Scientist: The target is a DUF4376 domain-containing protein from Gammaproteobacteria.

Target sequence: MTPEMLEAAREARRQGIEAWRTEQEAKPFTFEWNGRIWNAGPDSLGRLSPVVMLAKSVTAQTHMAWSDADNQQVKLSMPELEELAAAMVQAQVDRNDEIYRRQRELKEELNSLKDLNSVRNFIVE

Starting nanobody, numbered sequentially like the target: QVQLQESGGGLVQAGGSLRLSCAVSGITSSISYTYWYRQAPGKQRELVAIINSNGVPLYADSAKGRFTISRDNTKNTVYLQMDNLKPEDTAVYYCNAYTSSSSYWGQGTQVTVSS

Computed backbone of the complex, before any changes:
Amino acid sequence: MTPEMLEAAREARRQGIEAWRTEQEAKPFTFEWNGRIWNAGPDSLGRLSPVVMLAKSVTAQTHMAWSDADNQQVKLSMPELEELAAAMVQAQVDRNDEIYRRQRELKEELNSLKDLNSVRNFIVE
Amino acid sequence: QVQLQESGGGLVQAGGSLRLSCAVSGITSSISYTYWYRQAPGKQRELVAIINSNGVPLYADSAKGRFTISRDNTKNTVYLQMDNLKPEDTAVYYCNAYTSSSSYWGQGTQVTVSS
């Protein structure tokens, strides 16, 4: 085993950790707000954010239907939609902070491994 | 496979009207939300209008009073009626639709408004 083989194996695992983080940040998830479970994740934010943005610019719109995680449509006032959006953003931030902390742990664990077999068997999860 | 197809664009004089269509094919469930965006050359894409599954519309300030979004659930089609068109409305218009699980974009339709 050469130092070059060990460092190449570490680099492959580092790339695996980066891919893992990207996948985790993109995954849908759920959170609780106002007694219901709601979908979250980048796609959910992409749907909701434009609605909130445009609703702030109109005074005639009083309610919008939004589906919870069980696909039940819920009539929400504009203030409720804003609160849901804020809660969804917070849930995403909290989740991304947890993913970041796990990424740091994985990198530290990987860097502590001293032999090729340990590095090659390192599991990113 | 879900596909969105915009149509109805073209060249029109200022003050004129166009009706854009966004037709959905390959869908196994109804469209929840449909968004119209536009992008002029050298500019960022901007939101124009939204319609939800119940037909409730929302409009950007640039569209209010001039544009009307509507939907026909039996045809899985969303329309954007554009009246009193101005040269600054010149752009490629894109529809974007969300289902409960995925996001889909059309290829765009060119709208050109001459002065």

Colleague: Nothing here is measured; every structure and every effect on binding is a model's prediction.

Scientist: The first step combines Y33K, Y35F and N54R. In the binder's CDR1, Tyr33 hydrogen-bonds to the backbone of target Ala65 and rests on Trp66. Tyr35 bonds to the backbone of target Arg47 and lies against Arg47, Pro50 and Val51. Binder Asn54 has no stable contact. Is the variant better or worse?

Colleague: Predicted binding is far worse, with no reliable pose. Both tyrosine hydroxyls disappear and positive charge arrives near target Arg47, either of which could matter. The starting design remains the baseline.

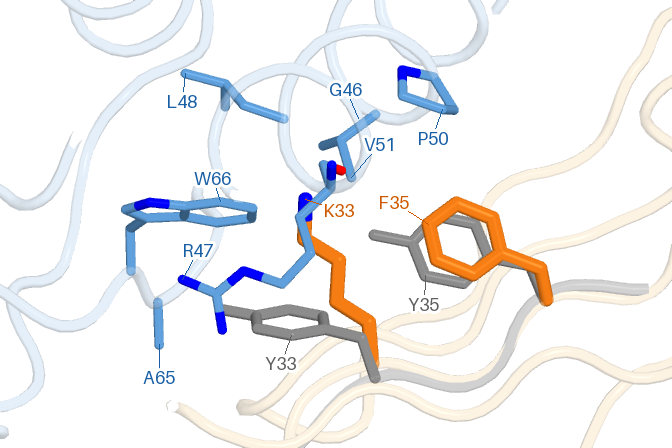
Y33K and Y35F overlaid on the earlier pose near target Arg47, Pro50 and Trp66, with old side chains gray, new ones orange and target residues blue. In every panel, a dashed line is a polar contact in that particular model; a bond that most other predictions lack is treated as absent in the text.

Scientist: Rate N52V with Y98D. Binder Asn52, in CDR2, grazes target Met64, while Tyr98, in CDR3, covers target Gly46 and Arg47.

Colleague: They hurt predicted binding badly, leaving the placement uncertain. Aspartate may be too short to replace a ring lying across that helix, though valine could also be responsible.

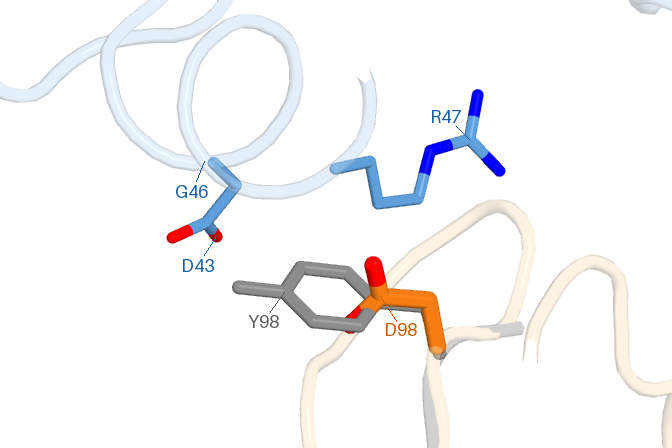
Y98D overlaid on the earlier pose beside target Asp43, Gly46 and Arg47.

Scientist: Characterise Y33F with Y98W, at the tyrosines contacting target Ala65 and Trp66, and Gly46 and Arg47, respectively.

Colleague: Neutral: predicted binding is about the same, so the baseline stays. Phe33 loses the hydrogen bond but meets target Val51, Met64 and Trp66, and Trp98 extends to Asp43. Binder Tyr35 stops leaning on target Arg47, while Ser100 gains a backbone bond to it. Gains and losses may cancel.

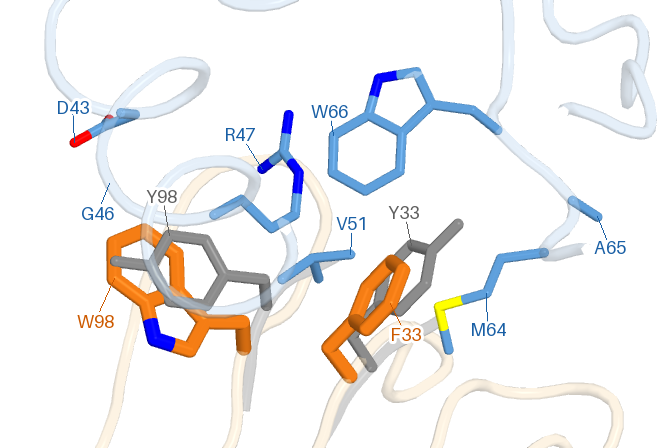
Y33F and Y98W among target Asp43, Arg47, Val51, Met64 and Trp66.

Scientist: Would you order Y33F with N52F? That changes the ring on target Trp66 and the asparagine brushing Met64.

Colleague: No, computed binding drops sharply and no convincing complex forms. Since Phe33 is tolerated alongside Trp98, I suspect Phe52, perhaps too bulky beside the target's strand.

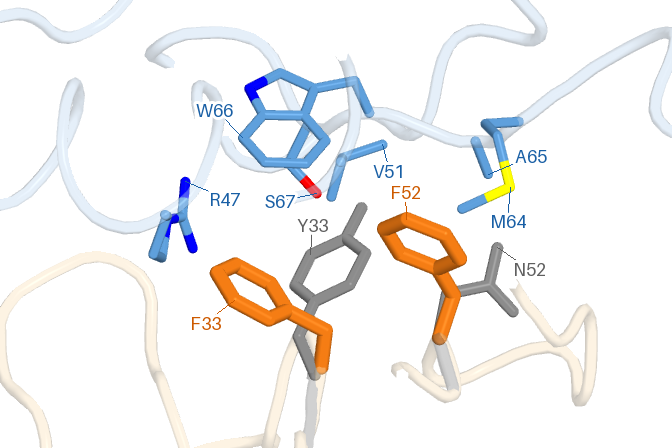
Y33F and N52F overlaid on the earlier pose near target Met64, Ala65 and Trp66.

Scientist: Do Y35R and Y59K help or hurt? Tyr35 holds the target helix around Arg47, and binder Tyr59, in CDR2, only skims target Leu54 and Ser57.

Colleague: They hurt greatly in the prediction, which settles on no pose. Arg35 would put positive charge beside target Arg47 and nonpolar Pro50, a plausible mismatch, but Lys59 may contribute.

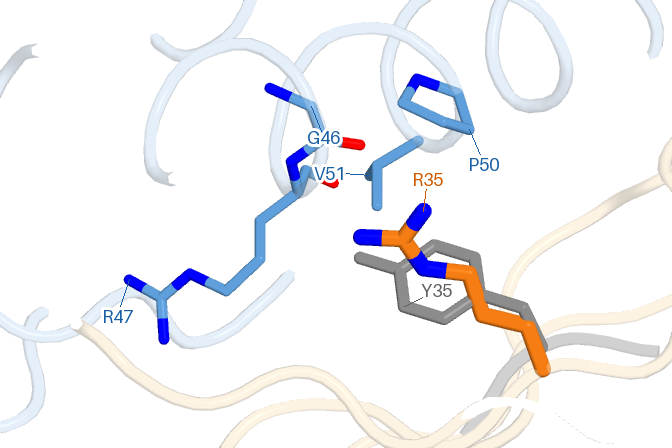
Y35R overlaid on the earlier pose by target Arg47, Pro50 and Val51.

Scientist: What is the effect of Y35T with L58M? Besides Tyr35 on target Arg47, this alters CDR2's Leu58, which nestles against target Val51, Leu54 and Ala55.

Colleague: Strongly unfavourable for predicted binding, and the docking is unreliable. Methionine stays hydrophobic, whereas threonine gives up the tyrosine's ring and reach, so I lean toward Thr35 as the cause.

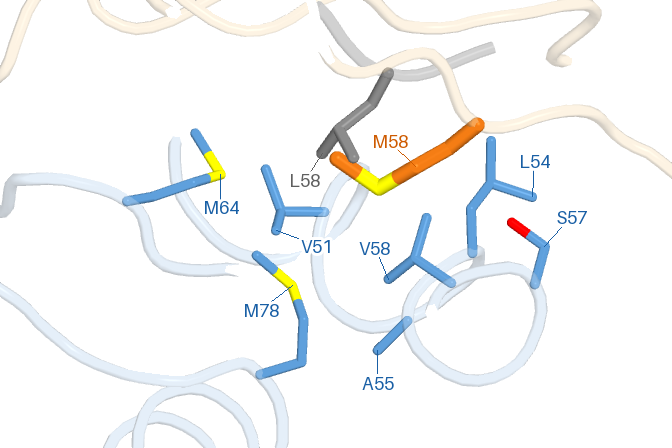
L58M near target Val51, Leu54, Ala55 and Met64.

Scientist: Take Y35E with Y98F, changing both tyrosines that flank target Arg47. Better or worse than the baseline?

Colleague: Much worse, as modelled, with no dependable pose. Glutamate might seem a partner for arginine, but it cannot cover target Pro50 and Val51 as a ring does. Losing Tyr98's hydroxyl is not tested separately.

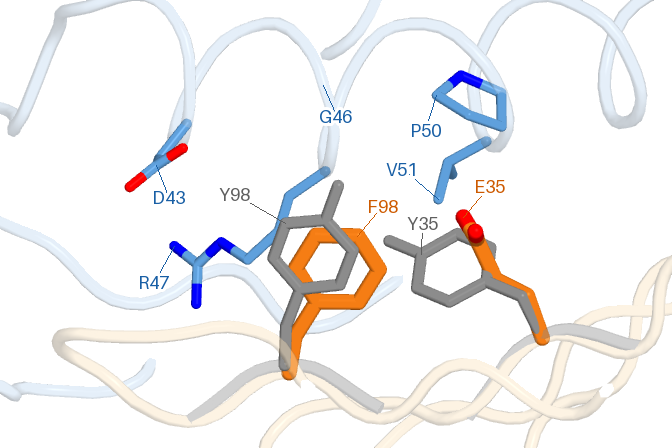
Y35E and Y98F overlaid on the earlier pose around target Gly46, Arg47 and Pro50.

Scientist: How do you rate S53Y with L58E? Binder Ser53 makes no lasting contact, and Leu58 sits on target Val51, Leu54 and Ala55.

Colleague: They hurt predicted binding severely, and the binder finds no clear position. Burying a carboxylate against nonpolar side chains costs it its water, a likely problem whatever Tyr53 does.

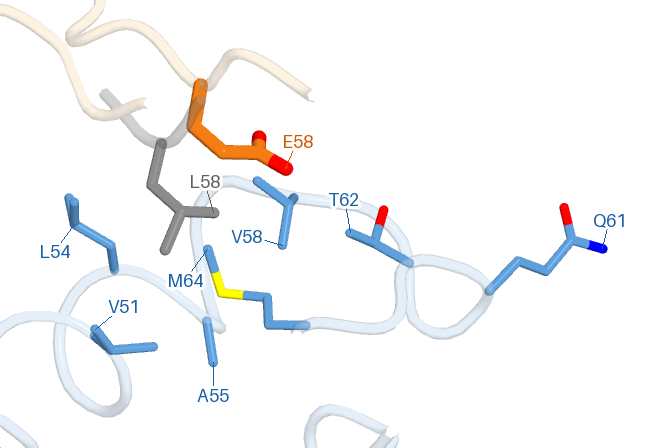
L58E beside target Val51, Leu54, Ala55 and Val58.

Scientist: Characterise V56L with Y59K. Both lie at CDR2's fringe, Val56 just reaching target Gln61, and Tyr59 target Leu54 and Ser57.

Colleague: Very unfavourable: the prediction loses any trustworthy pose. Such light contacts don't explain that. Lys59 also features in an earlier loss, so Tyr59 might support the binder's own structure.

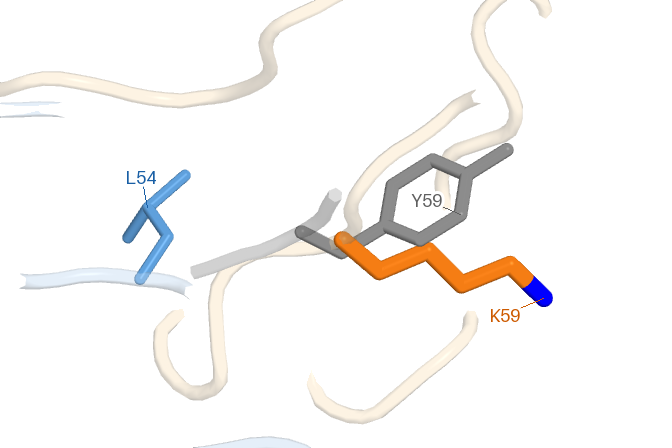
Y59K overlaid on the earlier pose near target Leu54.

Scientist: Is Y33R with Y98K worth ordering? The old rings lie on target Trp66 and on Gly46 and Arg47.

Colleague: No, expected binding falls steeply, without a credible pose. Both replacements are positive and close to target Arg47, so repulsion may compound the loss of aromatic surface.

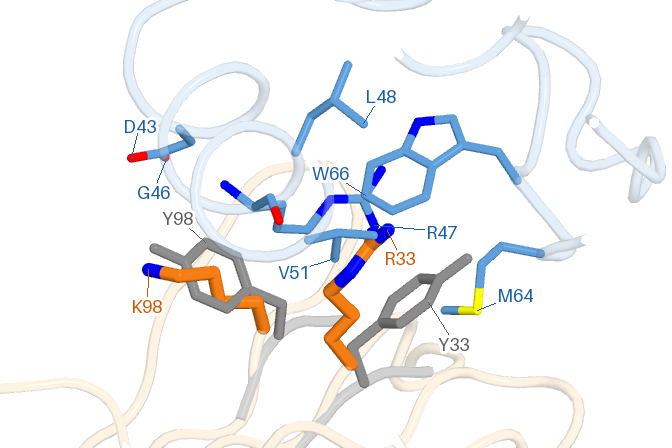
Y33R and Y98K overlaid on the earlier pose around target Asp43, Arg47 and Trp66.

Scientist: Rate S32E, Y33Q and S101R together. In CDR1, Ser32 has no regular partner and Tyr33 contacts target Ala65 and Trp66. In CDR3, Ser101 brushes target Asp43.

Colleague: They help predicted binding greatly, and all are carried into a new baseline. Glu32 forms a salt bridge with target Arg47 and a hydrogen bond to Ser67. Gln33 lies against target Arg47 and Trp66, and Arg101 bonds to Asn39. Binder Asn52 now bonds to the backbone of target Ala65, and Leu58 reaches target Val58. Pairing Arg47 with an acid is an attractive explanation, but the mutations arrive together, so none earns sole credit.

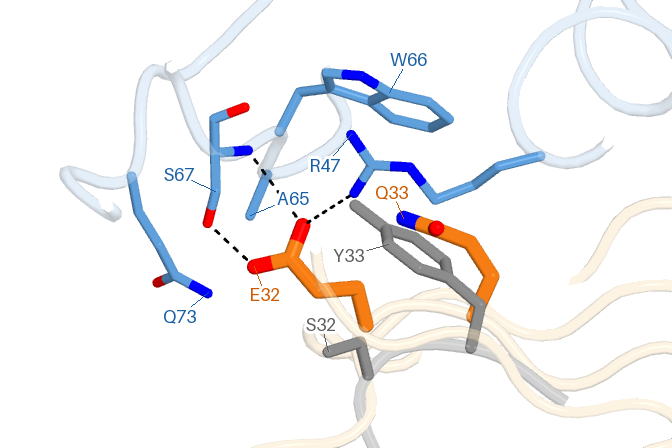
S32E and Y33Q with target Arg47, Ala65, Trp66 and Ser67.

Scientist: From there, characterise E32Q, I50Y and T99H. Glu32 pairs with target Arg47 and Ser67, CDR2's Ile50 fits against target Pro50, Val51 and Leu54, and CDR3's Thr99 grazes Arg47.

Colleague: Unfavourable: predicted binding suffers heavily and the pose shifts. Gln32 has no salt bridge, Tyr50 trades target Pro50 and Leu54 for Met64, and His99 holds nothing. Binder Asn52 also loses its bond to target Ala65. Lost charge and extra bulk could both contribute.

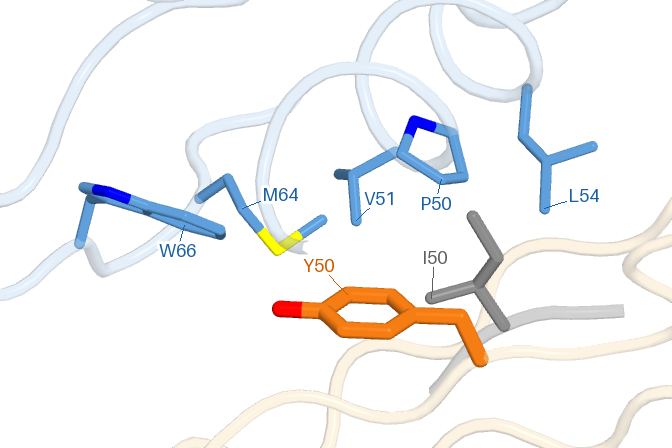
I50Y near target Pro50, Val51, Leu54 and Met64.

Scientist: Are N54Q, L58E and S100N better or worse than the baseline? Binder Asn54 now rests on target Ala65, Leu58 on Val51, Leu54, Val58 and Met64, and Ser100 hydrogen-bonds to Asn71.

Colleague: Far worse by prediction, with no settled pose. Glu58 again puts charge into a greasy patch, although the longer side chains at binder positions 54 and 100 might disturb their contacts too.

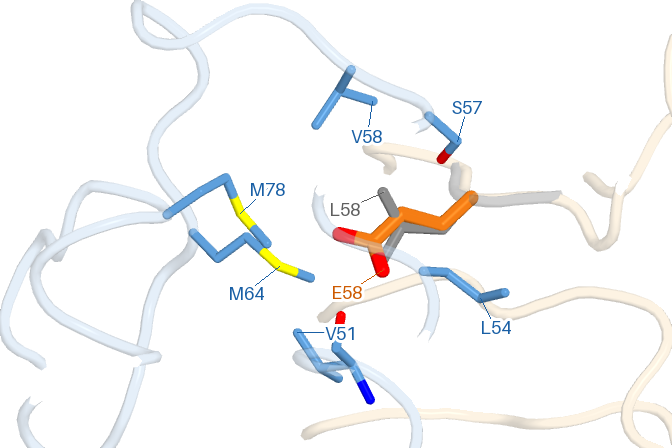
L58E overlaid on the earlier pose among target Val51, Leu54, Val58 and Met64.

Scientist: Rate N52Y with S100K. Asn52 touches target Met64 and bonds to Ala65's backbone, and Ser100 bonds to target Asn71.

Colleague: They hurt computed binding badly, leaving no clear arrangement. Each swaps a small hydrogen-bonding residue for a much larger one, which probably fits poorly against the target's strands.

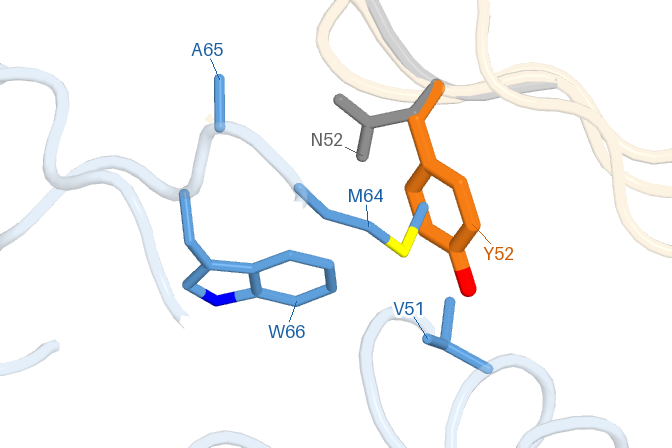
N52Y overlaid on the earlier pose beside target Met64, Ala65 and Trp66.

Scientist: What effect do Y35N, N52R and Y59H have? Tyr35 engages target Arg47 and Pro50, Asn52 engages Met64 and Ala65, and Tyr59 skims Leu54 and Ser57.

Colleague: A very unfavourable one on predicted binding, with a displaced pose. Asn35 only brushes target Pro50, and His59 only Leu54. Arg52 keeps the Ala65 bond and adds Trp66, but binder Glu32 loses its bond to target Ser67. Losing Tyr35's grip on the helix may be central.

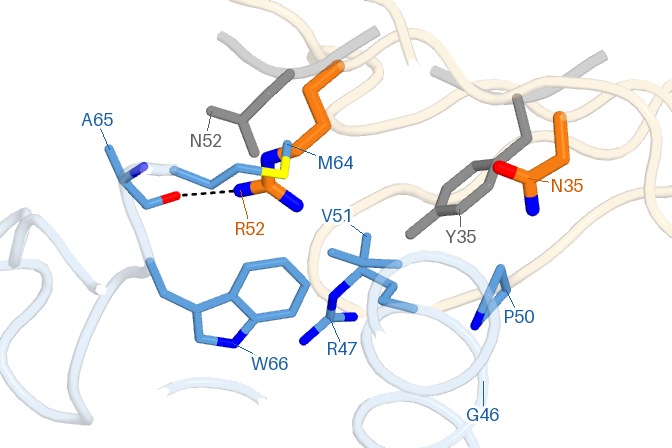
Y35N and N52R near target Arg47, Pro50, Met64 and Trp66.

Scientist: Should I order T28I with P57T? CDR1's Thr28 has no consistent target contact, and CDR2's Pro57 just grazes target Val58.

Colleague: Predicted binding is better, and this becomes the baseline. Neither new residue gains a contact, so direct interactions don't explain it. Elsewhere, binder Glu32 bonds to target Gln73, Gln33 bonds to Ala65's backbone, and Asn54 meets Met64. The loops may settle differently, through either mutation.

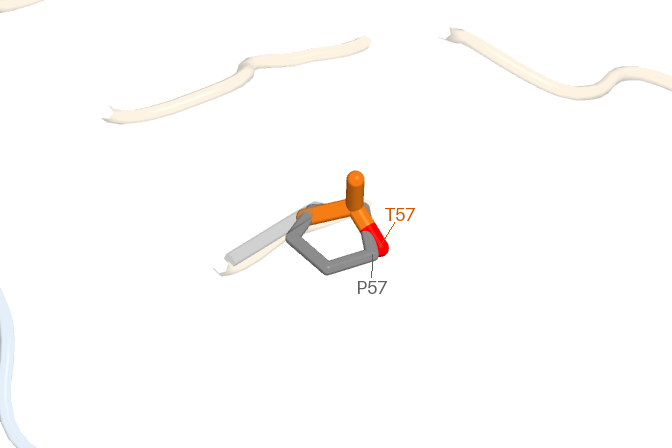
P57T, with no target residue close enough to be drawn.

Scientist: Rate Y98W with S103G. Tyr98 covers target Gly46 and Arg47, and binder Ser103 lightly touches Asp43.

Colleague: Neutral in the prediction, so neither is kept. Trp98 lies on target Asp43 and Arg47, while Gly103 makes no stable contact. Binder Arg101 gains a bond to target Asn71, but Gln33 loses its Ala65 bond and Tyr35 its packing on Arg47. Again the larger ring seems to exchange contacts without net gain.

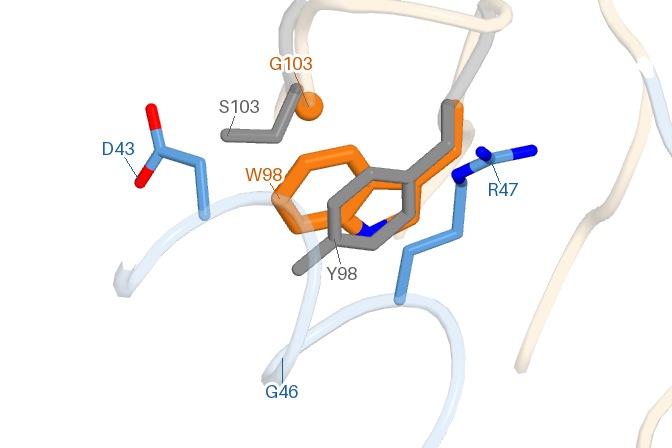
Y98W and S103G beside target Asp43, Gly46 and Arg47.

Scientist: Characterise Y35E with I50F. Tyr35 bonds to target Arg47's backbone and lies on Arg47 and Pro50, while Ile50 meets Pro50, Val51 and Leu54.

Colleague: Unfavourable: modelled binding suffers greatly, and the baseline stands. Glu35 keeps only target Pro50, with no salt bridge to Arg47. Phe50, like Tyr50 before it, leaves Pro50 and Leu54 for Met64. Binder Gln33 and Tyr98 gain bonds to the helix backbone, but Glu32 loses target Ser67. Both replacements probably fit the helix less well.

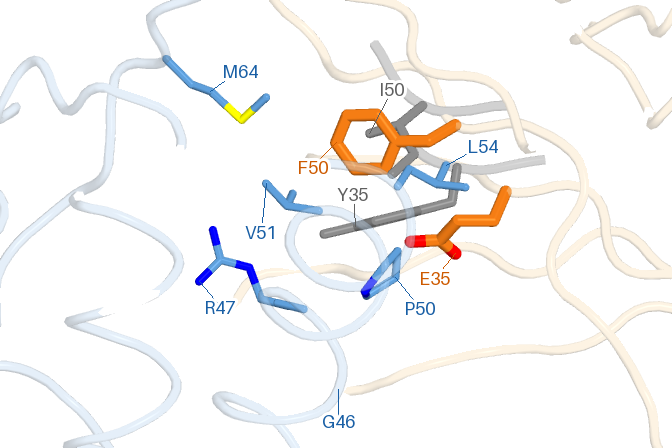
Y35E and I50F around target Arg47, Pro50, Val51, Leu54 and Met64.

Scientist: Which design is best overall?

Colleague: The one carrying S32E, Y33Q and S101R plus T28I and P57T. It is predicted to bind far better than the start, with a confidently modelled interface.

Final sequence: QVQLQESGGGLVQAGGSLRLSCAVSGIISSIEQTYWYRQAPGKQRELVAIINSNGVTLYADSAKGRFTISRDNTKNTVYLQMDNLKPEDTAVYYCNAYTSRSSYWGQGTQVTVSS

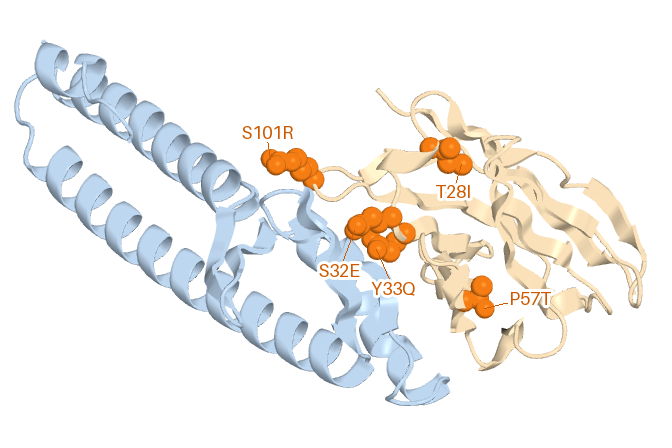
The whole final complex, with the target pale blue, the binder pale orange and side chains that differ from the start as orange spheres.

Scientist: So what does this target want from a binder?

Colleague: The predictions favour an acid at binder position 32, pairing with target Arg47 and bonding to Ser67 and Gln73, with glutamine at 33 against Ala65 and Trp66. On the target's helix, they favour tyrosine at 35 and tyrosine or tryptophan at 98. Aliphatic binder residues Leu47, Ile50 and Leu58 cover the nonpolar patch formed by target Pro50, Val51 and Leu54.

Around that core, they favour compact polar side chains: binder Asn52 and Asn54 bond to the backbone of target Ala65 and His63, and Ser100 to Asn71. Binder Arg101 reaches the backbone of target Ala69.

They disfavour replacing binder Tyr35, Asn52 or Tyr59, rings at 50, an acid at 58, positive charge at 33, and either charge at 98. Every step combines mutations, so each of these preferences is an inference.